The target was the KH-like domain of GTPase Der from Nitrobacter winogradskyi.

Target sequence: RRVATALLNRWFQQAVAASPPPAVSGRRLKLNYATQTKARPPSFVVFCSRADAVPESYLRYLVNSLRETFDLAGTPIRITLREKA

Starting nanobody (VHH), numbered sequentially: QLQLQESGPGLVKPSETLSLTCTVSGGSILGLIDANGWIRQPPGKGLEWIGHINISGSKKYNPSLENRVTISVDTSKNQFSLKLSSVTAADTAVYYCARLQLRPSGRFGVLVRGQGTLVTVSS

Predicted starting complex, target first:
Amino acid sequence: RRVATALLNRWFQQAVAASPPPAVSGRRLKLNYATQTKARPPSFVVFCSRADAVPESYLRYLVNSLRETFDLAGTPIRITLREKA
Amino acid sequence: QLQLQESGPGLVKPSETLSLTCTVSGGSILGLIDANGWIRQPPGKGLEWIGHINISGSKKYNPSLENRVTISVDTSKNQFSLKLSSVTAADTAVYYCARLQLRPSGRFGVLVRGQGTLVTVSS
């Protein structure tokens, strides 16, 4: 299934605002925006300031929130992190 | 501030259907990452999650209750409801409506809860 980009980013901004990721080494971790690259399986890219600093538990939170919001229960979902230059 | 208020009969006969409505004020019933749901507390016992419904209309129910529970939304009235069929004395509890949100722990947390309403199941 494909999620409209505007709706995806409304979800993304709200999910991050509700539970911000932890700061790393005194620096704030920014999660900038999300996009969907594939519909089958649903695959998403999250652009962020430092991809290797995002805890795996936080990625699980994003996957679970995405699955709940868009009714993707039982669907394998992929989220890839990329740094925004 | 978002506020939730339960309404409905406080007394229900055994085998009948318990029916409650939650009126949402100070905000929209439609929250993209939020769910609207019901919890209850039987006398002298802990809180029990009943179920919730999200913006897409997807529903989750407590497995112990799922055959008897229906949660629905009326967006035009900014209300959502609970129907619990075939009630017994074990269903006597304080019922709360709640706005819920998924937490990083994987559990749903309560953002806002109504004051609660006692429903007694008795002949």
């Amino acid at each position: 299934r494909r999620v409209a980009t505007a709706l995806l980013n409304r979800w993304f901004q709200q999910a991050v605002a509700a539970s911000p990721p932890p700061a790393v080494s005194g620096r704030r971790l920014k999660l900038n925006y999300a996009t969907q690259t594939k519909a089958r399986p649903p695959s998403f890219v999250v652009f962020c300031s430092r991809a290797d600093a995002v805890p795996e538990s936080y990625l699980r939170y994003l996957v679970n929130s995405l699955r709940e919001t868009f009714d993707l229960a039982g669907t394998p979902i992929r989220i890839t992190l990329r740094e925004k230059a | 501030q978002l506020q939730l208020q339960e309404s409905g009969p406080g007394l229900v006969k055994p085998s009948e259907t318990l029916s409650l409505t939650c009126t949402v004020s100070g905000g929209s019933i439609l929250g993209l990452i939020d769910a609207n749901g019901w919890i209850r507390q039987p006398p002298g016992k802990g809180l029990e999650w009943i179920g919730h419904i999200n913006i897409s209309g997807s529903k989750k129910y407590n497995p112990s209750l799922e055959n008897r529970v229906t949660i629905s939304v009326d967006t035009s009235k900014n209300q959502f409801s609970l129907k619990l069929s075939s009630v017994t004395a074990a269903d006597t509890a304080v019922y709360y409506c709640a706005r819920l949100q998924l937490r990083p722990s994987g559990r749903f947390g309560v953002l806002v809860r109504g004051q609660g309403t006692l429903v007694t199941v008795s002949s």

All structures and binding effects described here were computed, and experiments might show otherwise.

## Variant 1: S56L

In predicted binding, the S56L variant was essentially unchanged from the start. Binder S56, in CDR2, only grazed target T69 and D71, whereas leucine packed against target L7, T69 and F70. Binder N54 switched its hydrogen bond from the target backbone at E68 to T69, and binder S58 bonded to the E68 backbone. The added packing brought no net benefit, and the starting design remained the incumbent.

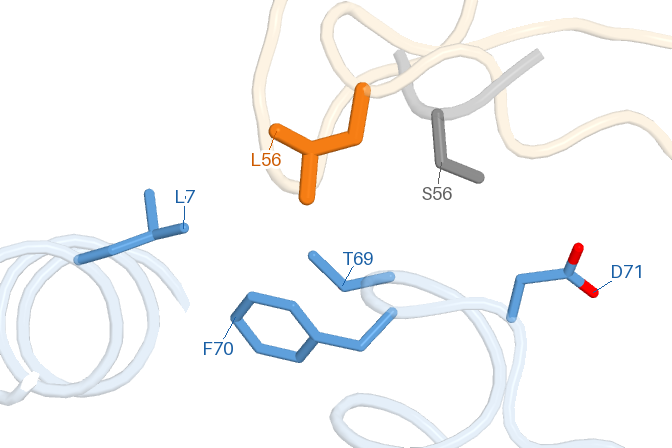
S56L with target L7, T69, F70 and D71, showing the old side chain in gray, the new one in orange and target residues in blue. Dashes in these pictures mark polar contacts in a single prediction; the text counts only contacts that most of the models share.

## Variant 2: L102Y

Introducing L102Y was predicted to lower binding sharply. Binder L102, in CDR3, lay against helical target residues N64 and S65, but the tyrosine variant could not be placed reliably. The larger ring may not have fitted against the helix. Leucine was retained.

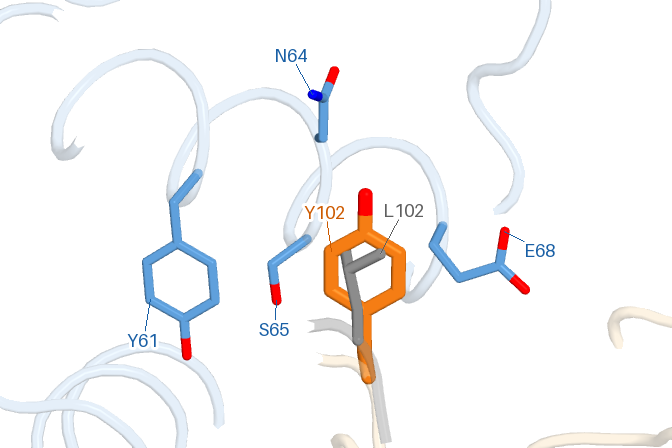
L102Y with target Y61, N64, S65 and E68.

## Variant 3: L30D

In the L30D variant, modelled binding was weaker than in the incumbent. Neither residue at this CDR1 position touched the target consistently, and the only change was new packing of binder S56 against target D71. The contacts did not explain the loss, and the mutation was dropped.

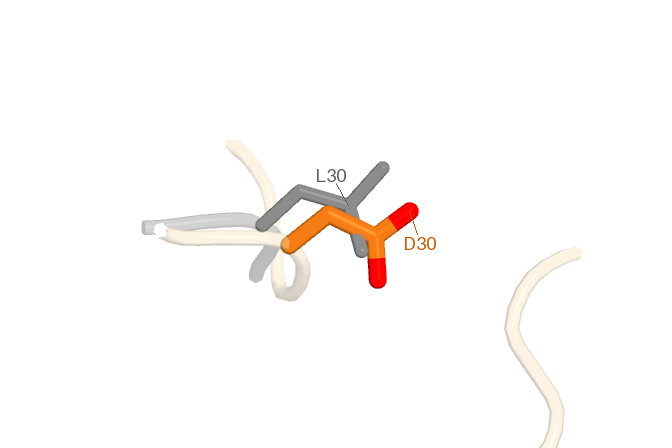
L30D, with no target residue near enough to draw.

## Variant 4: I33V

With I33V, the binder's engagement with the target was predicted to be impaired. Binder I33, in CDR1, rested on target Q14, and valine touched both Q14 and A15. The backbone of binder L32 gained hydrogen bonds to target Q14 and T69, and binder Q101 reached target A18. However, the salt bridge from binder K60 to target E68 disappeared, which may have contributed to the decline. Isoleucine stayed.

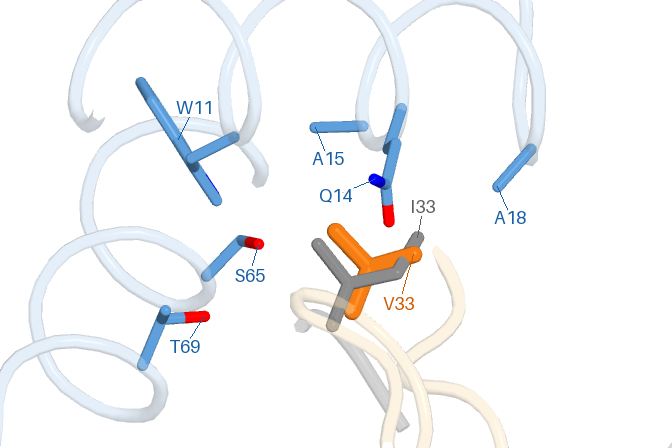
I33V with target W11, Q14, A15, A18, S65 and T69.

## Variant 5: L100E

In computed binding, the L100E variant was improved, and it became the incumbent. Neither side chain at this CDR3 position made lasting contact with the target. Elsewhere, the backbone of binder L32 gained a hydrogen bond to target T69, while binder I33 and I55 gained packing against target A15 and T69, respectively. The benefit was probably indirect, perhaps arising from how the loops settled.

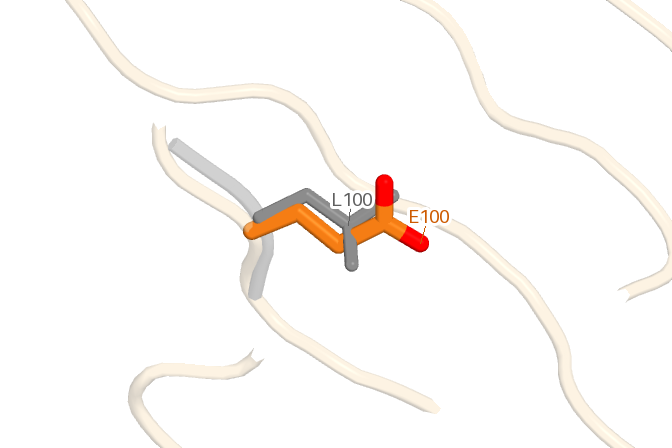
L100E, with no target residue within drawing range.

## Variant 6: K60A

Introducing K60A lowered predicted binding. Binder K60, in CDR2, formed a salt bridge with target E68, whereas the short, uncharged alanine had no stable partner. Binder N54 gained packing against target E68 and binder S58 a hydrogen bond to target D71, but these apparently could not replace a polar partner for the E68 carboxylate. Lysine was kept.

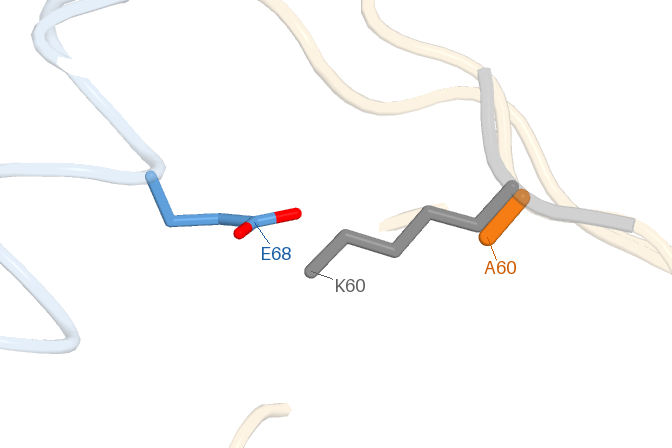
K60A with target E68.

## Variant 7: F108Y

In the F108Y variant, modelled binding was about as strong as in the incumbent. Binder F108, in CDR3, packed against target E68, and tyrosine kept this contact while adding a hydrogen bond to it. Binder K60 lost its salt bridge to the same glutamate, suggesting that one polar interaction had been traded for another. The mutation was not carried forward.

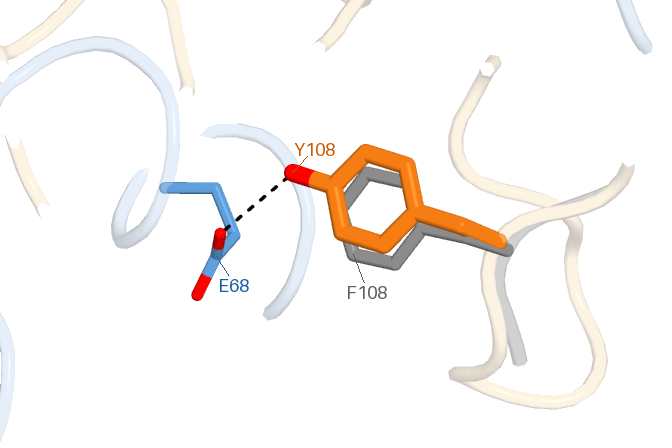
F108Y with target E68.

## Variant 8: S56R

When the binder took on S56R, its predicted engagement was impaired. In the incumbent, binder S56 hydrogen-bonded to the target E68 backbone and touched target D71. Arginine kept both contacts, bonded to the target T69 backbone and packed against target T69 and F70. Meanwhile, binder L32 lost its backbone bond to target T69, binder I33 its contact with target A15, and binder N54 its bond to the target E68 backbone. Accommodating the long, charged side chain seemed to cost more than it gained, and it was rejected.

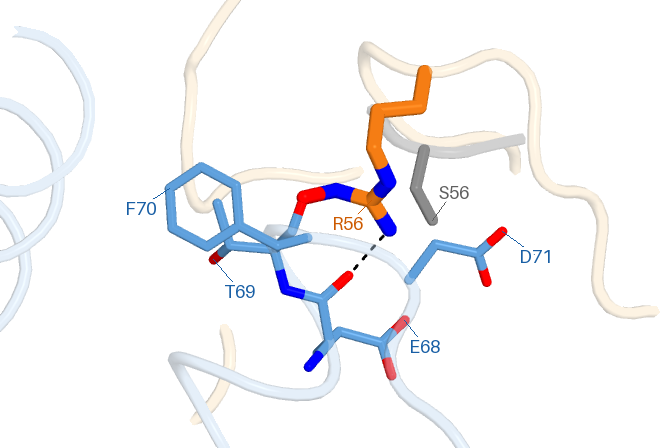
S56R with target E68, T69, F70 and D71.

## Variant 9: A35F

Predicted binding improved in the A35F variant. Binder A35, in CDR1, had no persistent target contact, whereas phenylalanine reached target E68, plausibly filling a gap beside the nonpolar part of that residue. The backbone of binder L30 gained a hydrogen bond to target R10. Binder L32 exchanged its packing against target Q14 and its backbone bond to T69 for a backbone bond to Q14, and binder N54 shifted its bond from the target backbone at E68 to T69. A35F joined L100E in the incumbent.

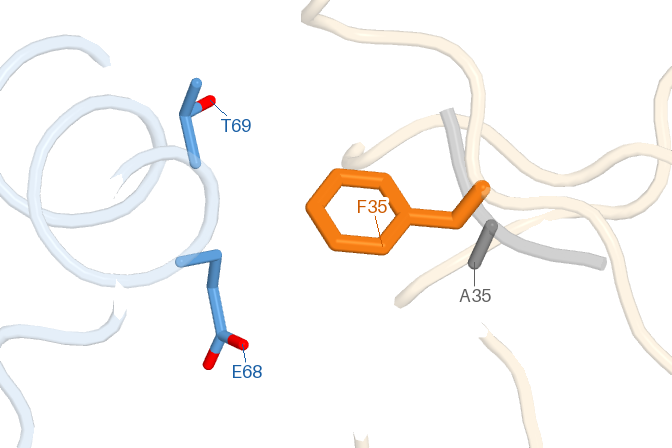
A35F with target E68 and T69.

## Variant 10: S56L

Introducing S56L into this incumbent raised predicted binding slightly, and the mutation was adopted. Serine's hydrogen bond to the target T69 backbone gave way to leucine packing against target L7 and F70, both hydrophobic. Binder L30 lost its backbone bond to target R10, and binder L32 its packing against target T69, possibly limiting the gain. Because S56L had been neutral in the starting design, its small benefit may have depended on L100E, A35F or both.

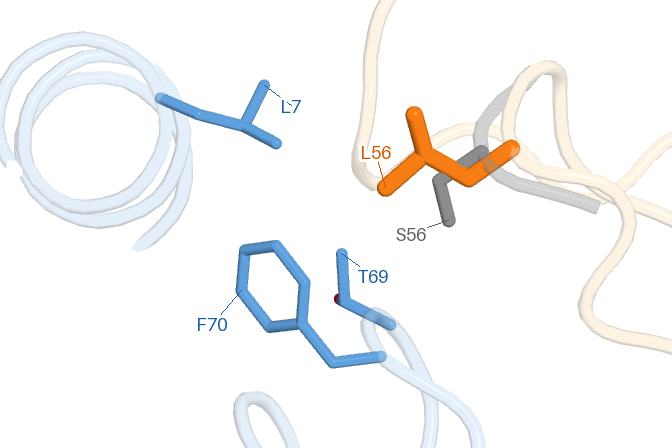
S56L with target L7, T69 and F70.

## Variant 11: F35W

In the F35W variant, computed binding was weaker than in the incumbent. Both rings lay against target E68, but with tryptophan, binder K60 lost its salt bridge to that residue. Binder S58 also left target D71 and moved its hydrogen bond from the target backbone at E68 to T69. The bulkier indole may have crowded these CDR2 contacts. Phenylalanine was retained.

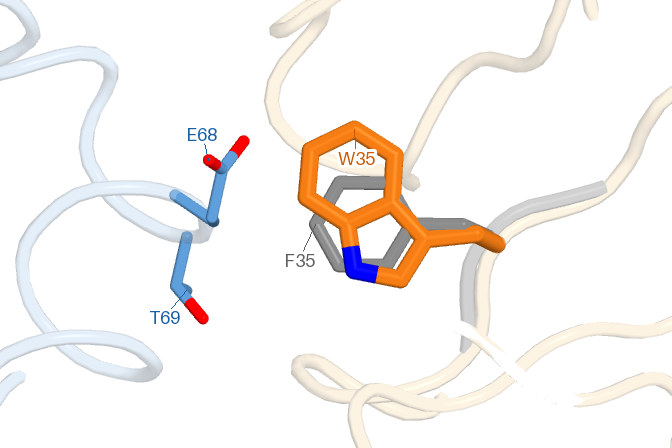
F35W with target E68 and T69.

## Variant 12: N54Q

With N54Q, engagement was predicted to be impaired. Binder N54, in CDR2, hydrogen-bonded to the target T69 backbone, whereas glutamine only brushed T69, and binder S58 lost its packing against target D71. The extra methylene probably moved the amide out of bonding position. Asparagine stayed.

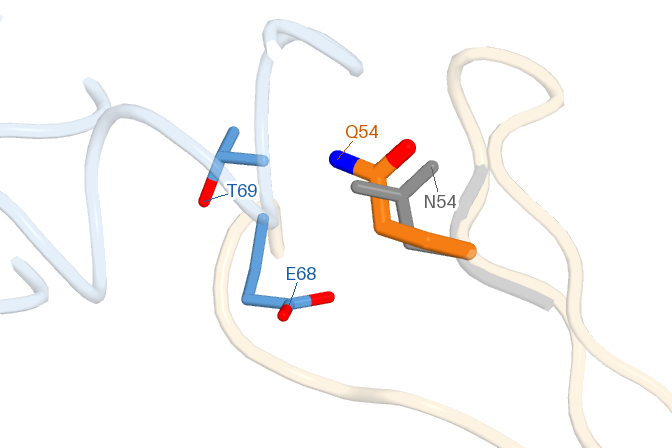
N54Q with target E68 and T69.

## Variant 13: G109V

In modelled binding, the G109V variant was about unchanged. Neither residue at this CDR3 position engaged the target steadily. A new hydrogen bond between binder R103 and target S19 brought no evident advantage, and the incumbent stood.

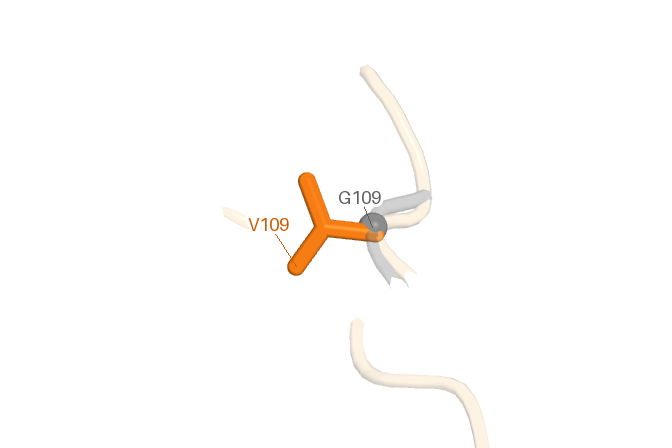
G109V, with no target residue close enough to show.

## Variant 14: S58A

Introducing S58A left predicted binding largely intact. Binder S58, in CDR2, hydrogen-bonded to the target E68 backbone and packed against target D71. Alanine kept only the packing, suggesting that the hydroxyl contributed little overall. The mutation was not adopted.

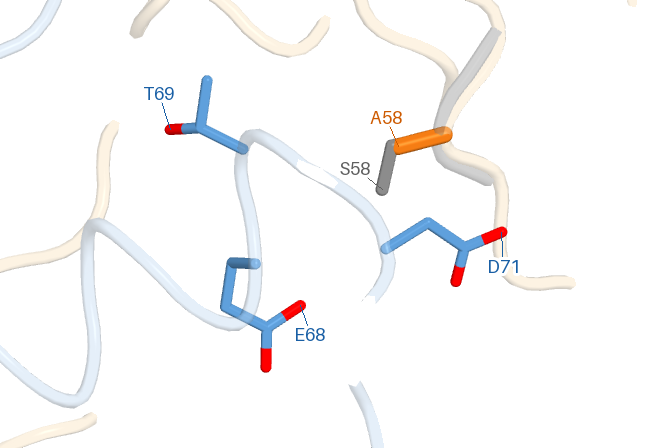
S58A with target E68, T69 and D71.

## Variant 15: S105D

In the S105D variant, binding was computed to be about as strong as in the incumbent. This CDR3 position made no regular target contact with either residue, which may explain why it tolerated a charge. The backbone of binder L30 regained its hydrogen bond to target R10, but the incumbent was kept.

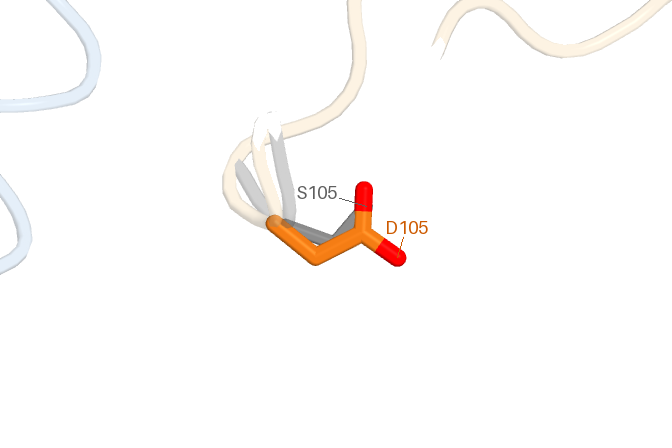
S105D, with no target residue near enough to draw.

## Variant 16: K60H

When the binder took on K60H, its predicted engagement was roughly preserved. Histidine replaced the salt bridge to target E68 with a hydrogen bond, and the backbone of binder L30 bonded to target R10. Taken with K60A, this suggested that a polar partner for E68 could suffice without a salt bridge. Lysine remained in the incumbent.

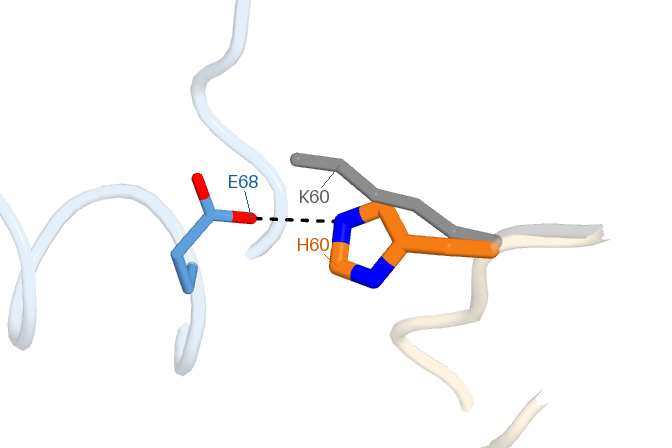
K60H with target E68.

## Overall best design

The best design carried A35F, S56L and L100E. It was predicted to bind far better than the start, with a confidently modelled interface.

Final sequence: QLQLQESGPGLVKPSETLSLTCTVSGGSILGLIDFNGWIRQPPGKGLEWIGHINILGSKKYNPSLENRVTISVDTSKNQFSLKLSSVTAADTAVYYCAREQLRPSGRFGVLVRGQGTLVTVSS

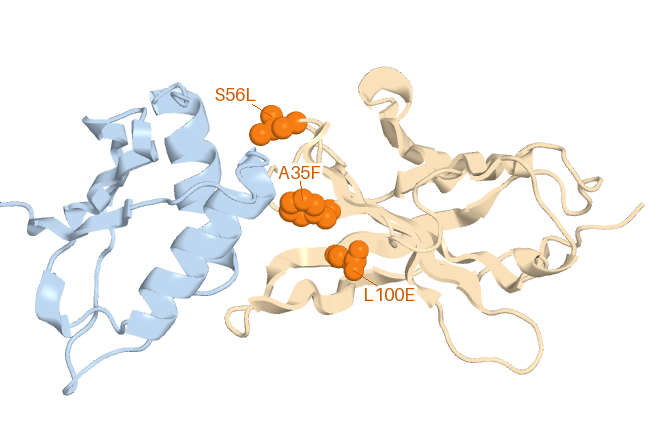
The whole final complex, with the target in pale blue, the binder in pale orange and side chains that differ from the start as orange spheres.

The predictions favored a binder that surrounded target E68, with aromatic rings at binder positions 35 and 108 and a polar partner, lysine or histidine, at 60. Phenylalanine was preferred at 35, whereas 108 also accepted tyrosine. Nearby, they favored the short amide of binder N54 against the target T69 backbone and, slightly, binder L56 against target L7 and F70. Binder L32 and I33 covered target L7, R10, W11, Q14 and A15, while binder L102 and P104 covered target N64, S65, Y61 and S19, although L32 and P104 were never varied. Glutamate was preferred to leucine at binder position 100 despite making no steady contact.

The predictions disfavored extra bulk or length in the form of binder Y102 above all, and also W35, Q54 and R56. They likewise argued against shortening binder I33 to valine, placing aspartate at 30, or removing the polar side chain at 60.